Nanobody design against a VRR-NUC domain-containing protein

The site on this VRR-NUC domain-containing protein posed a mixed chemical problem. Acidic side chains and exposed backbone, which need polar partners when they give up water, lay beside aliphatic and aromatic groups, and a single nanobody had to accommodate both. All structures and binding effects described here were computed, not measured, and may be mistaken.

Target sequence: MGMRGQYKNKRDLNEPEIFAELRAYGLSVYSMDRPADALVGFMGRSYLVEVKGLKGKLTTPQETFLEGWKGDFTILRTVEDAASFARAVRAGGPVKFVEHRGVIS

Starting nanobody: QVQLQESGGGLVQAGGSLRLSCAASGRTRIIKIIGWFRQAPGKEREFVATINWSGGSTYYTDSVKGRFTISRDNAKNTVYLQMNSLKPDDTAVYYCAANLYYTPFGISEVDYAYWGQGTQVTVSS

A model of the two together, with the target as the first chain:
């Protein structure tokens, strides 16, 4: 209640630039409150994206959500992060990245 | 909420072997991936290897492929880095770290929420 809008606004200021970069790569971006800042879509797949400042950390509620979550989840901190993420997504990243990370072995 | 403790570092001659351990405790159910990173004196910390916490899929940086093997003991919440054919260039502090999510982007230390304190590996010529 009293924590709303404190240091979050400073950390969320890069969100418009990050979302604009994702859209420039042809990805759909749907802004939402939870469980992450956006749902990002491309070629029949959806990705959860969270925007944080350079030193932003996962909150305890976010860690709790992630404990049960078996899908993708990505933190983007800079426009360069967004570009790298978009390139990976466009290159078929979830299948390649998931096998690389061992989600489906 | 997760604690990581590295062990197994030490001094070894070039061509030798060493096995590092990373013991995880606390809320280990939130771990998705364990990674090993290393930092040589005067250099930036660099990625070495990762393993999926729930499965056996692994990934290695090119300079260690074929020499290092990352593995996990399901019963002990412990990840190992077997380092063979060690070279003086492998001298570094080795850190294990925990990533709590899967991402399609490549390996970056900023994705890792929890870190161990590091263990020194020194490879003499």
């Amino acid at each position: 209640m009293g924590m709303r809008g404190q240091y979050k606004n400073k950390r969320d200021l890069n969100e418009p630039e990050i979302f604009a970069e994702l859209r420039a790569y042809g990805l759909s971006v749907y802004s939402m409150d939870r469980p992450a800042d956006a749902l990002v879509g491309f070629m029949g797949r959806s990705y959860l994206v969270e925007v944080k400042g350079l030193k932003g950390k996962l909150t305890t509620p976010q860690e709790t959500f992630l404990e049960g979550w078996k899908g993708d989840f990505t933190i983007l901190r800079t426009v360069e992060d967004a570009a790298s993420f978009a390139r990976a997504v466009r290159a078929g990243g979830p299948v390649k990245f998931v096998e690389h990370r061992g989600v489906i072995s | 909420q997760v604690q990581l403790q590295e062990s197994g570092g030490g001094l070894v001659q070039a061509g030798g072997s060493l096995r590092l351990s990373c013991a995880a405790s606390g809320r280990t159910r939130i771990i998705k991936i364990i990674g090993w990173f290393r930092q040589a004196p005067g250099k930036e910390r660099e990625f070495v290897a990762t393993i999926n916490w729930s499965g056996g899929s692994t990934y290695y940086t090119d300079s260690v492929k074929g020499r290092f093997t990352i593995s996990r003991d399901n019963a002990k919440n412990t990840v190992y880095l077997q380092m063979n054919s060690l070279k003086p260039d492998d001298t570094a502090v080795y850190y294990c770290a925990a990533n709590l999510y899967y991402t399609p982007f490549g390996i970056s230390e900023v994705d890792y929420a929890y870190w161990g304190q590091g263990t020194q590996v020194t490879v003499s010529s």

Numbering runs sequentially along each chain and follows no antibody scheme. In the starting model, the binder's CDR1 gathered R27, R29 and I30 around target E67, while CDR3 ran along the target strand containing F73 and reached the helix bearing S84 and F85. A script chose the swaps, and each trial was made on, and compared with, the incumbent, the best design so far.

Trial 1. The swaps were R29H in CDR1, N52I and G55T in CDR2, and F105Y in CDR3. Binder R29 had formed a salt bridge with target E67, and F105 had rested on target S84 and F85; neither CDR2 residue had a steady partner. Introducing these swaps was predicted to lower binding. The variant could not be placed reliably on the target, so no contacts were available to explain the loss.

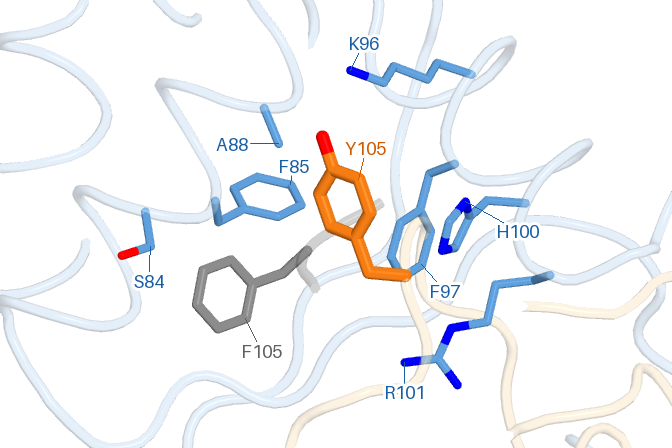
F105Y, overlaid on the earlier pose near target S84, F85 and F97, with the old side chain gray, the new one orange and target residues blue. These views use one predicted model apiece and draw its polar contacts as dashes; the text counts only contacts that most of the models share.

Trial 2. P104I and G106R changed CDR3, where P104 had lain against target Y47, F85 and F97, and G106 had grazed target F97 and R101. In this variant, predicted recognition of the target was greatly improved, and it became the incumbent. I104 packed against target F85 and R106 against target F97, while binder F105 gained target L76 and D81. Replacing both a proline and a glycine probably reshaped the loop and seated F105 more fully, though neither swap was tested alone.

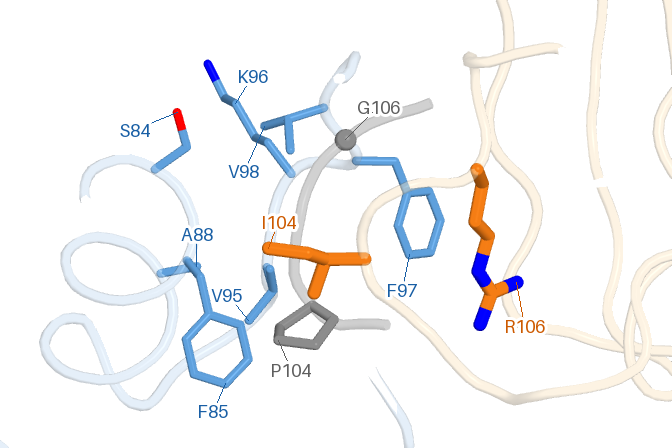
P104I and G106R beside target S84, F85, A88 and F97.

Trial 3. Y101N and F105Y altered two CDR3 aromatics. Y101 had occupied a patch formed by target L58, L66, F73 and I75, and F105 had touched target T74, L76, D81, S84, F85 and V98. Edited this way, the binder was expected to bind far less strongly. No dependable pose emerged. A short, polar asparagine would plausibly cover the hydrophobic patch poorly, although the tyrosine at 105 may have contributed.

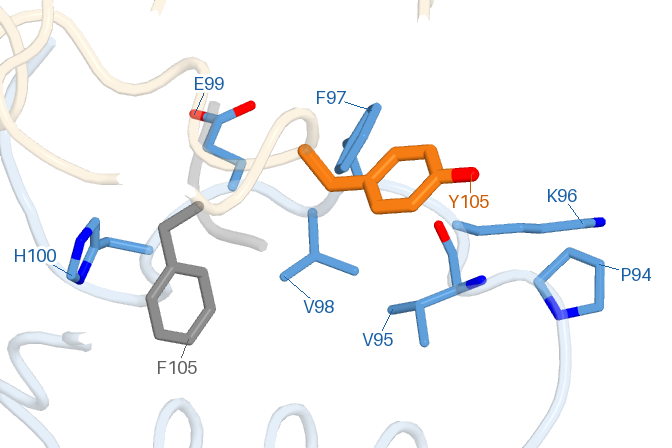
F105Y, overlaid on the earlier pose, with target residues P94 through H100.

Trial 4. Y102G and S108E were both in CDR3. Y102 had leaned on target K70 and shared a backbone hydrogen bond with target F73, whereas S108 had no lasting contact. Computed binding after these swaps was much worse than the incumbent's. The binder shifted: G102 lost its contacts, Y101 left target L66, and E108 only brushed target H100. New contacts from binder V110 to target K55 and binder D111 to target R77 did not compensate. Glycine may have left the backbone too flexible to stay paired with the target strand.

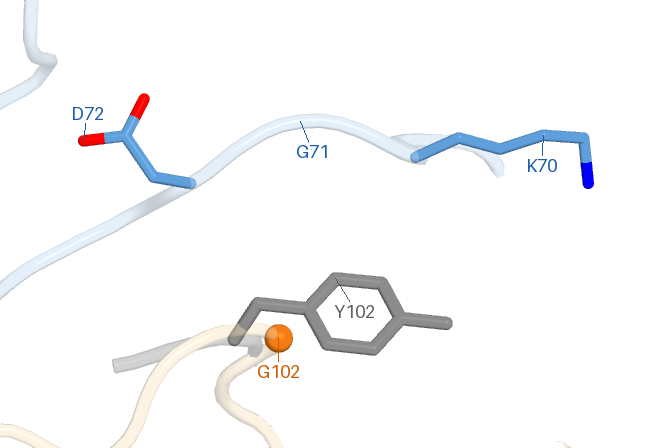
Y102G beside target K70, G71 and D72.

Trial 5. T50I changed a CDR2 residue with no steady contact, and F105Q replaced the ring lying against target L76, F85 and their neighbours. Introducing the pair was predicted to weaken binding. Q105 held no stable contact, although I50 reached target V103 and binder I104 gained target A88 and V89. The likely cost was the loss of nonpolar packing at 105, which a flexible amide would supply poorly.

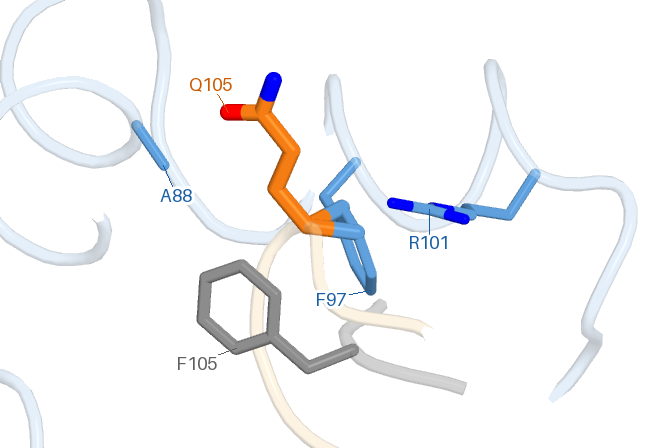
F105Q, with the old binder overlaid on the new pose, near target A88, F97 and R101.

Trial 6. T103S and S108G each trimmed a CDR3 side chain. T103 had hydrogen-bonded to target T74, and S108 had no regular partner. In this variant, modelled recognition improved, and both swaps were carried forward. In a shifted pose, S103 kept the bond to target T74, packed against it and also bonded to the backbone of target F73. Binder I104 gained target A88 and V89, and binder D111 formed a salt bridge with target R77, while Y102 left target K70. The smaller residues may have let the loop settle closer, but their shares could not be separated.

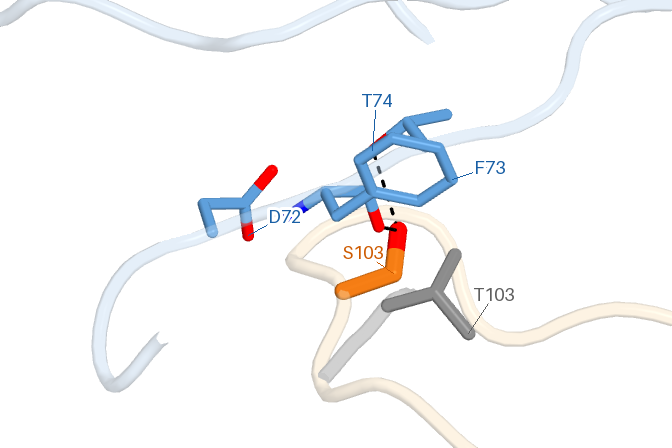
T103S beside target D72, F73 and T74.

Trial 7. Y59N in CDR2 removed a ring that had rested on target F97, and D111L in CDR3 removed the charge paired with target R77. Predicted binding after these swaps was worse than the incumbent's. Neither new residue found a steady partner. The pose moved, bringing binder I30 onto target E63 but costing the packing of S103 on target T74 and of I104 on target Y47. Losing the salt bridge was a plausible cause, though the change at 59 could also have mattered.

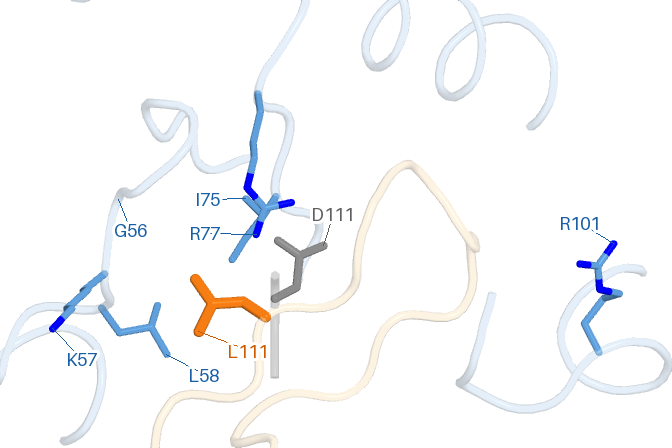
D111L near target K57, L58, I75 and R77.

Trial 8. R29K, Y59R, F105V and R106S spanned all three CDRs. R29 had paired with target E67, Y59 had touched target F97, F105 had covered target T74, L76, D81, S84 and F85, and R106 had met target V98. So edited, the binder was expected to bind about as strongly, and the incumbent stayed. In a shifted pose, K29 touched target E67 without a salt bridge, R59 lay against target E99 and H100, and S106 was free. V105 still packed on target S84 and F85, suggesting that a smaller hydrophobe could serve there, unless gains elsewhere masked a loss.

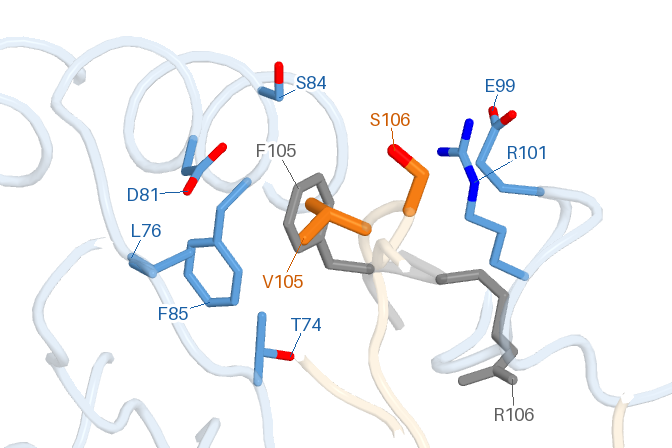
F105V and R106S near target L76, D81, S84, F85 and E99.

Trial 9. L100R, Y101T, R106S and V110L all fell in CDR3. L100 had touched target L58 and E63, Y101 the hydrophobic patch around target F73, R106 target V98, and V110 target R77. Introducing these swaps was predicted to lower binding sharply. The model gave no trustworthy placement. R106S had already appeared in a neutral variant, so suspicion fell mainly on putting a charge and a small polar group against the patch.

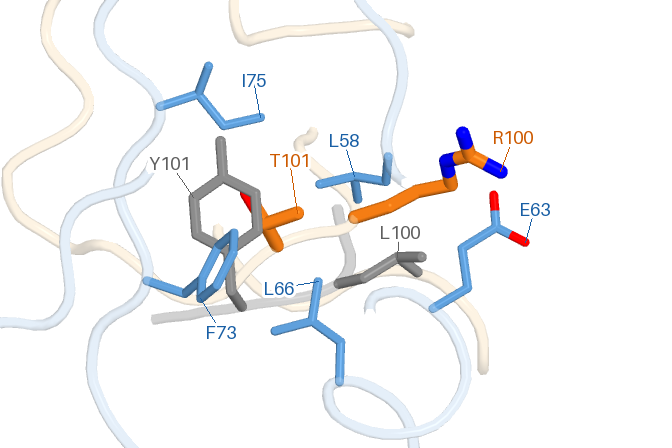
Y101T and L100R with target L58, E63, L66, F73 and I75.

Trial 10. Y59G, L100E, Y101N and Y102F came together. Y59 had rested on target F97, L100 and Y101 had covered the area around target L58, and Y102 had paired its backbone with target F73. In this variant, predicted recognition was far poorer than in the incumbent. Its pose was too uncertain to interpret. As in trials 3 and 9, a small polar residue at 101 accompanied a large loss, consistent with a need for hydrophobic bulk there.

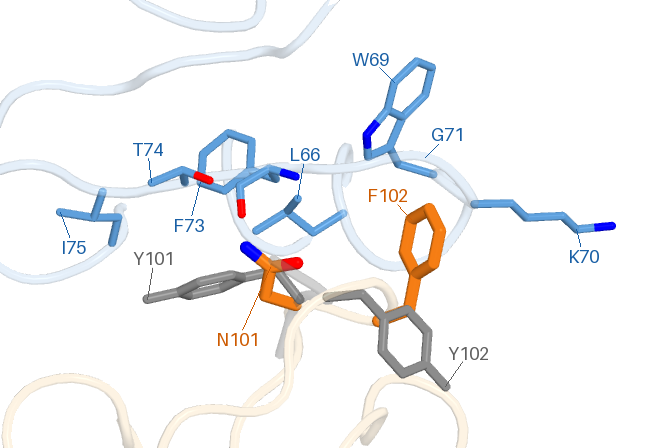
Y102F and Y101N, overlaid on the earlier pose, near target L66, K70, F73 and I75.

Trial 11. Y102W and I107Y enlarged two CDR3 residues. Y102 had bonded to target F73 through its backbone, and I107 had only skimmed target V98 and H100. With these swaps, the binder was expected to bind about as strongly, leaving the incumbent in place. W102 kept the backbone bond and Y107 made another with target H100, but binder D111 lost its salt bridge to target R77. Gain and loss may have cancelled, and position 102 appeared to accept a different ring.

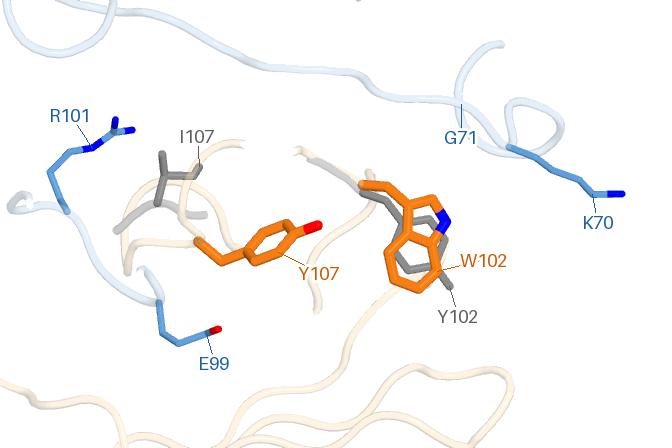
Y102W and I107Y with target K70, G71, E99 and R101.

Trial 12. Y101M and R106M replaced the ring on target L58, L66, F73 and I75 and the arginine on target V98. Computed binding after these swaps was on par with that of the incumbent, which was retained. Although the pose shifted, M101 reached the same target residues as the tyrosine had, while M106 had no steady contact. The patch therefore seemed to need a sizeable nonpolar side chain more than a ring or hydroxyl, and the arginine at 106 looked dispensable.

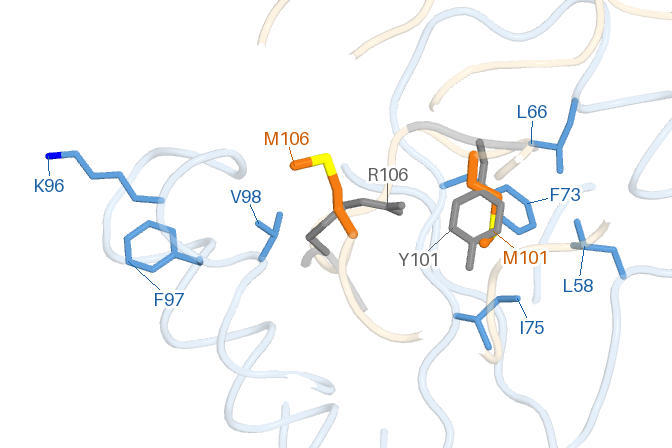
Y101M and R106M near target L58, L66, F73, I75 and V98.

Trial 13. I104V and Y114L shortened two CDR3 side chains. I104 had touched target Y47, D72, F85, A88, V89 and G93, with a backbone hydrogen bond to D72, and Y114 had packed against and hydrogen-bonded to target E63. Introducing the pair was predicted to reduce binding greatly. V104 retained only target Y47 and F85, and L114 made no lasting contact. Thinner hydrophobic packing, the missing bond to the glutamate, or both could have been responsible.

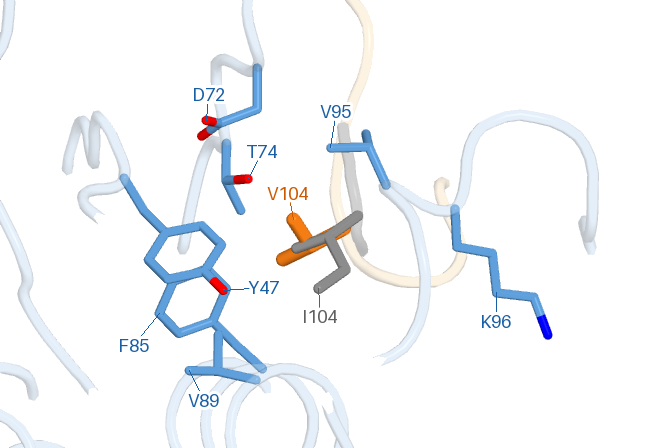
I104V among target Y47, D72, F85, V89 and V95.

Trial 14. R106W and G108Y put large rings into CDR3, where R106 had lain on target V98 and G108 had grazed target H100. In this variant, modelled recognition was much poorer than in the incumbent. W106 packed against target F97 and Y108 against target H100, but binder S103 lost its hold on target T74, and I104 lost its backbone bond to target D72. The rings may have found their partners at the price of pulling the preceding residues out of position.

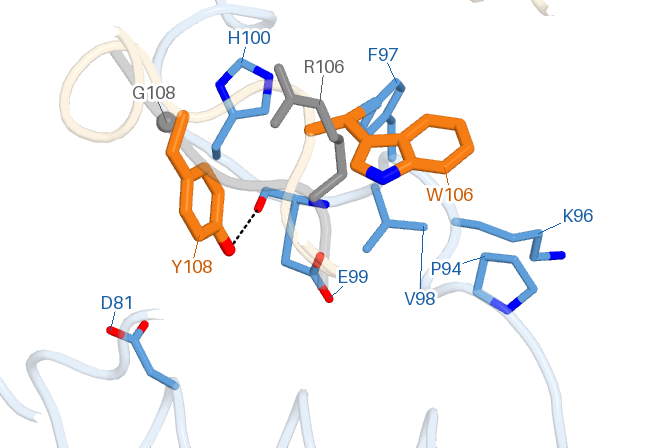
R106W and G108Y near target F97, V98, E99 and H100.

Trial 15. I107V and A113S changed CDR3 residues in only glancing contact, I107 with target V98 and H100, and A113 with target E63. Edited this way, the binder was predicted to bind about as strongly, and the incumbent was kept. V107 met target G102 and S113 brushed target L58, while binder S103 lost packing on target T74 and I104 lost contact with target D72. Both edited positions seemed peripheral enough to tolerate small changes.

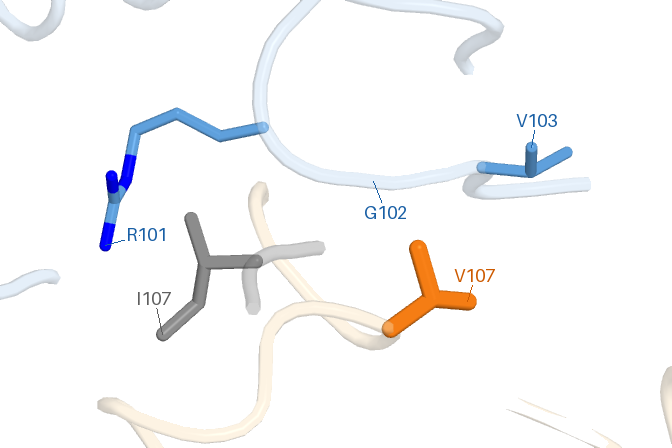
I107V, with the old binder overlaid on the new pose, beside target R101, G102 and V103.

Trial 16. The swaps were I30Y, S103M, I104M and Y114H. I30 had touched target E67, S103 had bonded to target F73 and T74, I104 had sat among target Y47, F85 and V89, and Y114 had bonded to target E63. Predicted binding after these swaps was far worse than the incumbent's. No reliable complex was obtained, leaving the cause open. Methionine at 103 could not have reproduced the serine's hydroxyl bonds, but every swap disturbed an existing contact.

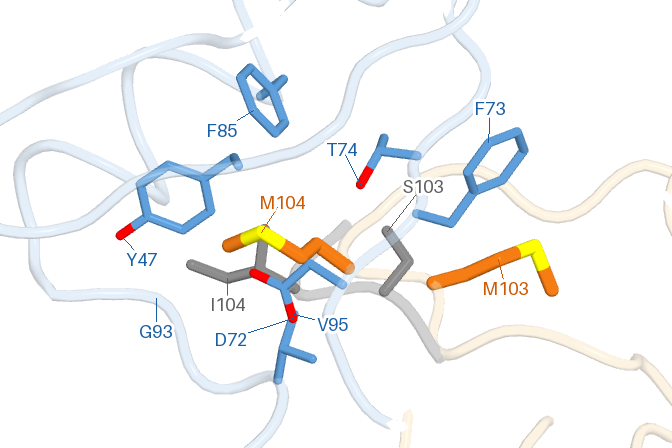
I104M and S103M with target Y47, D72, F73, T74 and F85.

Trial 17. R29Y replaced the arginine paired with target E67, and F105Y added a hydroxyl to the ring on target T74, L76, D81, S84 and F85. Introducing the two tyrosines was predicted to lower binding. Y29 made a hydrogen bond in place of the salt bridge. Y105 bonded to target D81 but left target L76, and binder I104 lost target D72. Every variant containing F105Y had fared worse, suggesting that the hydroxyl fitted this surface poorly, although it was never tested alone.

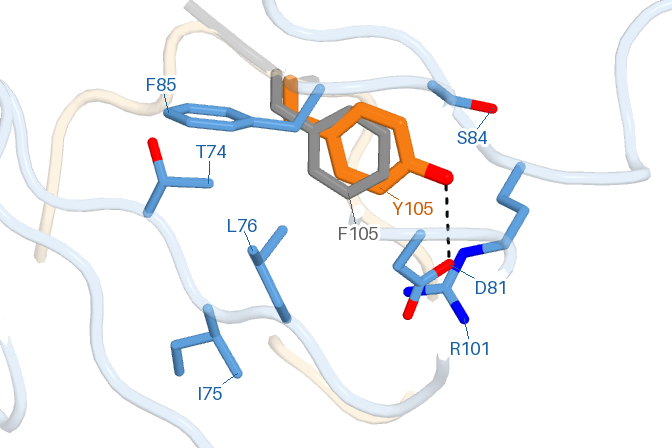
F105Y among target T74, L76, D81, S84 and F85.

Trial 18. R29K again changed the partner of target E67, and I104E replaced the isoleucine lodged among target Y47, D72, F85 and V89. In this variant, computed recognition was poorer than in the incumbent. The pose shifted and K29 made no salt bridge. E104 kept the backbone bond to target D72 but lost the hydrophobic contacts and brought its negative charge close to that aspartate. Since R29K had been tolerated in trial 8, the glutamate was the likelier cause.

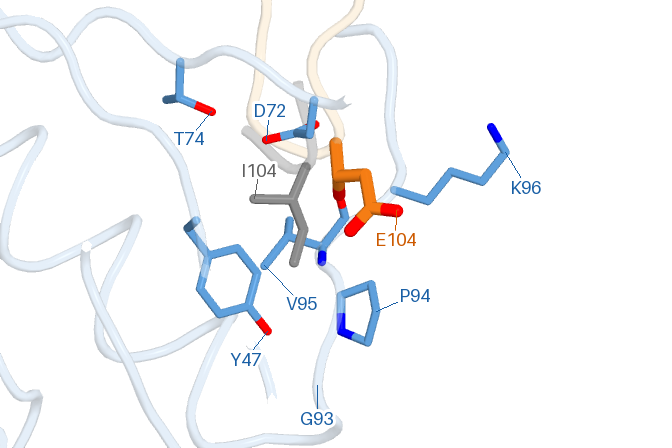
I104E near target Y47, D72, T74 and V95.

Trial 19. Y59L in CDR2 accompanied N99L, Y102F and A113S in CDR3. Y59 had rested on target F97, N99 had no steady partner, Y102 had paired with the backbone of target F73, and A113 had grazed target E63. With these swaps, the binder was expected to bind more strongly, and it became the incumbent. F102 kept the backbone bond and packed against target F97, while L59, L99 and S113 touched the target only lightly. Binder I107 gained packing on target V98 and a backbone bond with target E99, and V110 reached target K55. A better fit to the target's C-terminal loop was a plausible reason, though no single swap could be credited.

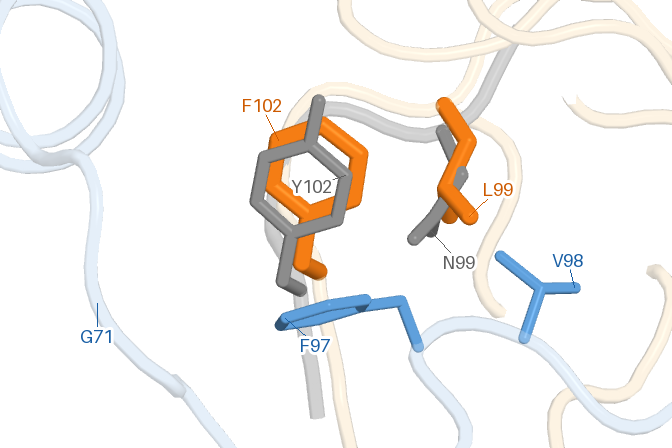
Y102F and N99L with target G71, F97 and V98.

The design from trial 19 was the best overall, carrying Y59L, N99L, Y102F, T103S, P104I, G106R, S108G and A113S. It was predicted to bind far better than the starting nanobody, and its interface was modelled with confidence.

Final nanobody: QVQLQESGGGLVQAGGSLRLSCAASGRTRIIKIIGWFRQAPGKEREFVATINWSGGSTLYTDSVKGRFTISRDNAKNTVYLQMNSLKPDDTAVYYCAALLYFSIFRIGEVDYSYWGQGTQVTVSS

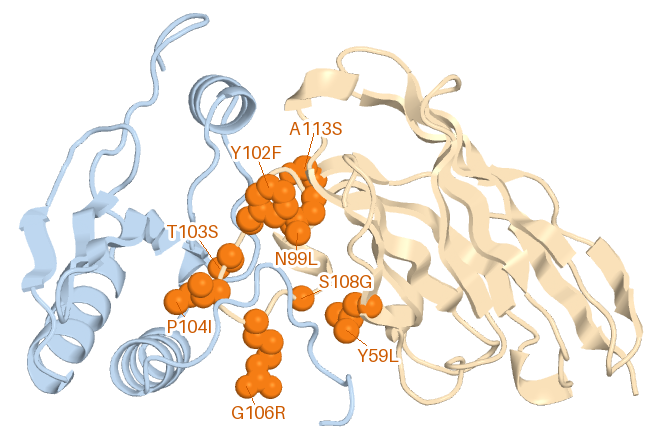
The whole final complex, with the target pale blue, the binder pale orange and side chains that differ from the start as orange spheres.

The predictions favored an interface carried by binder positions 100 to 105, although each preference was inferred from swaps made in groups. Leucine at 100 and a large hydrophobe at 101, tyrosine or methionine, suited the patch around target L58 and F73. An aromatic residue at 102 preserved backbone pairing with target F73, and a small hydroxyl residue at 103, serine in the best design, bonded to target T74. Isoleucine at 104 and phenylalanine at 105 covered the surface around target F85, with valine tolerated at 105 in one combination.

Around that core, the favored design kept polar partners for the target's charges: binder R27 and R29 for target E67, binder Y114 for target E63, and binder D111 for target R77. It also held the target's C-terminal loop through the backbone of binder I107 and the framework rings F37 and F47. The predictions argued against small polar residues at 101, glycine at 102, an acid at 104, and glutamine or tyrosine at 105. They also disfavored trimming 104 while removing Y114, and placing bulky rings at both 106 and 108, where new contacts came with the loss of hydrogen bonds in the core.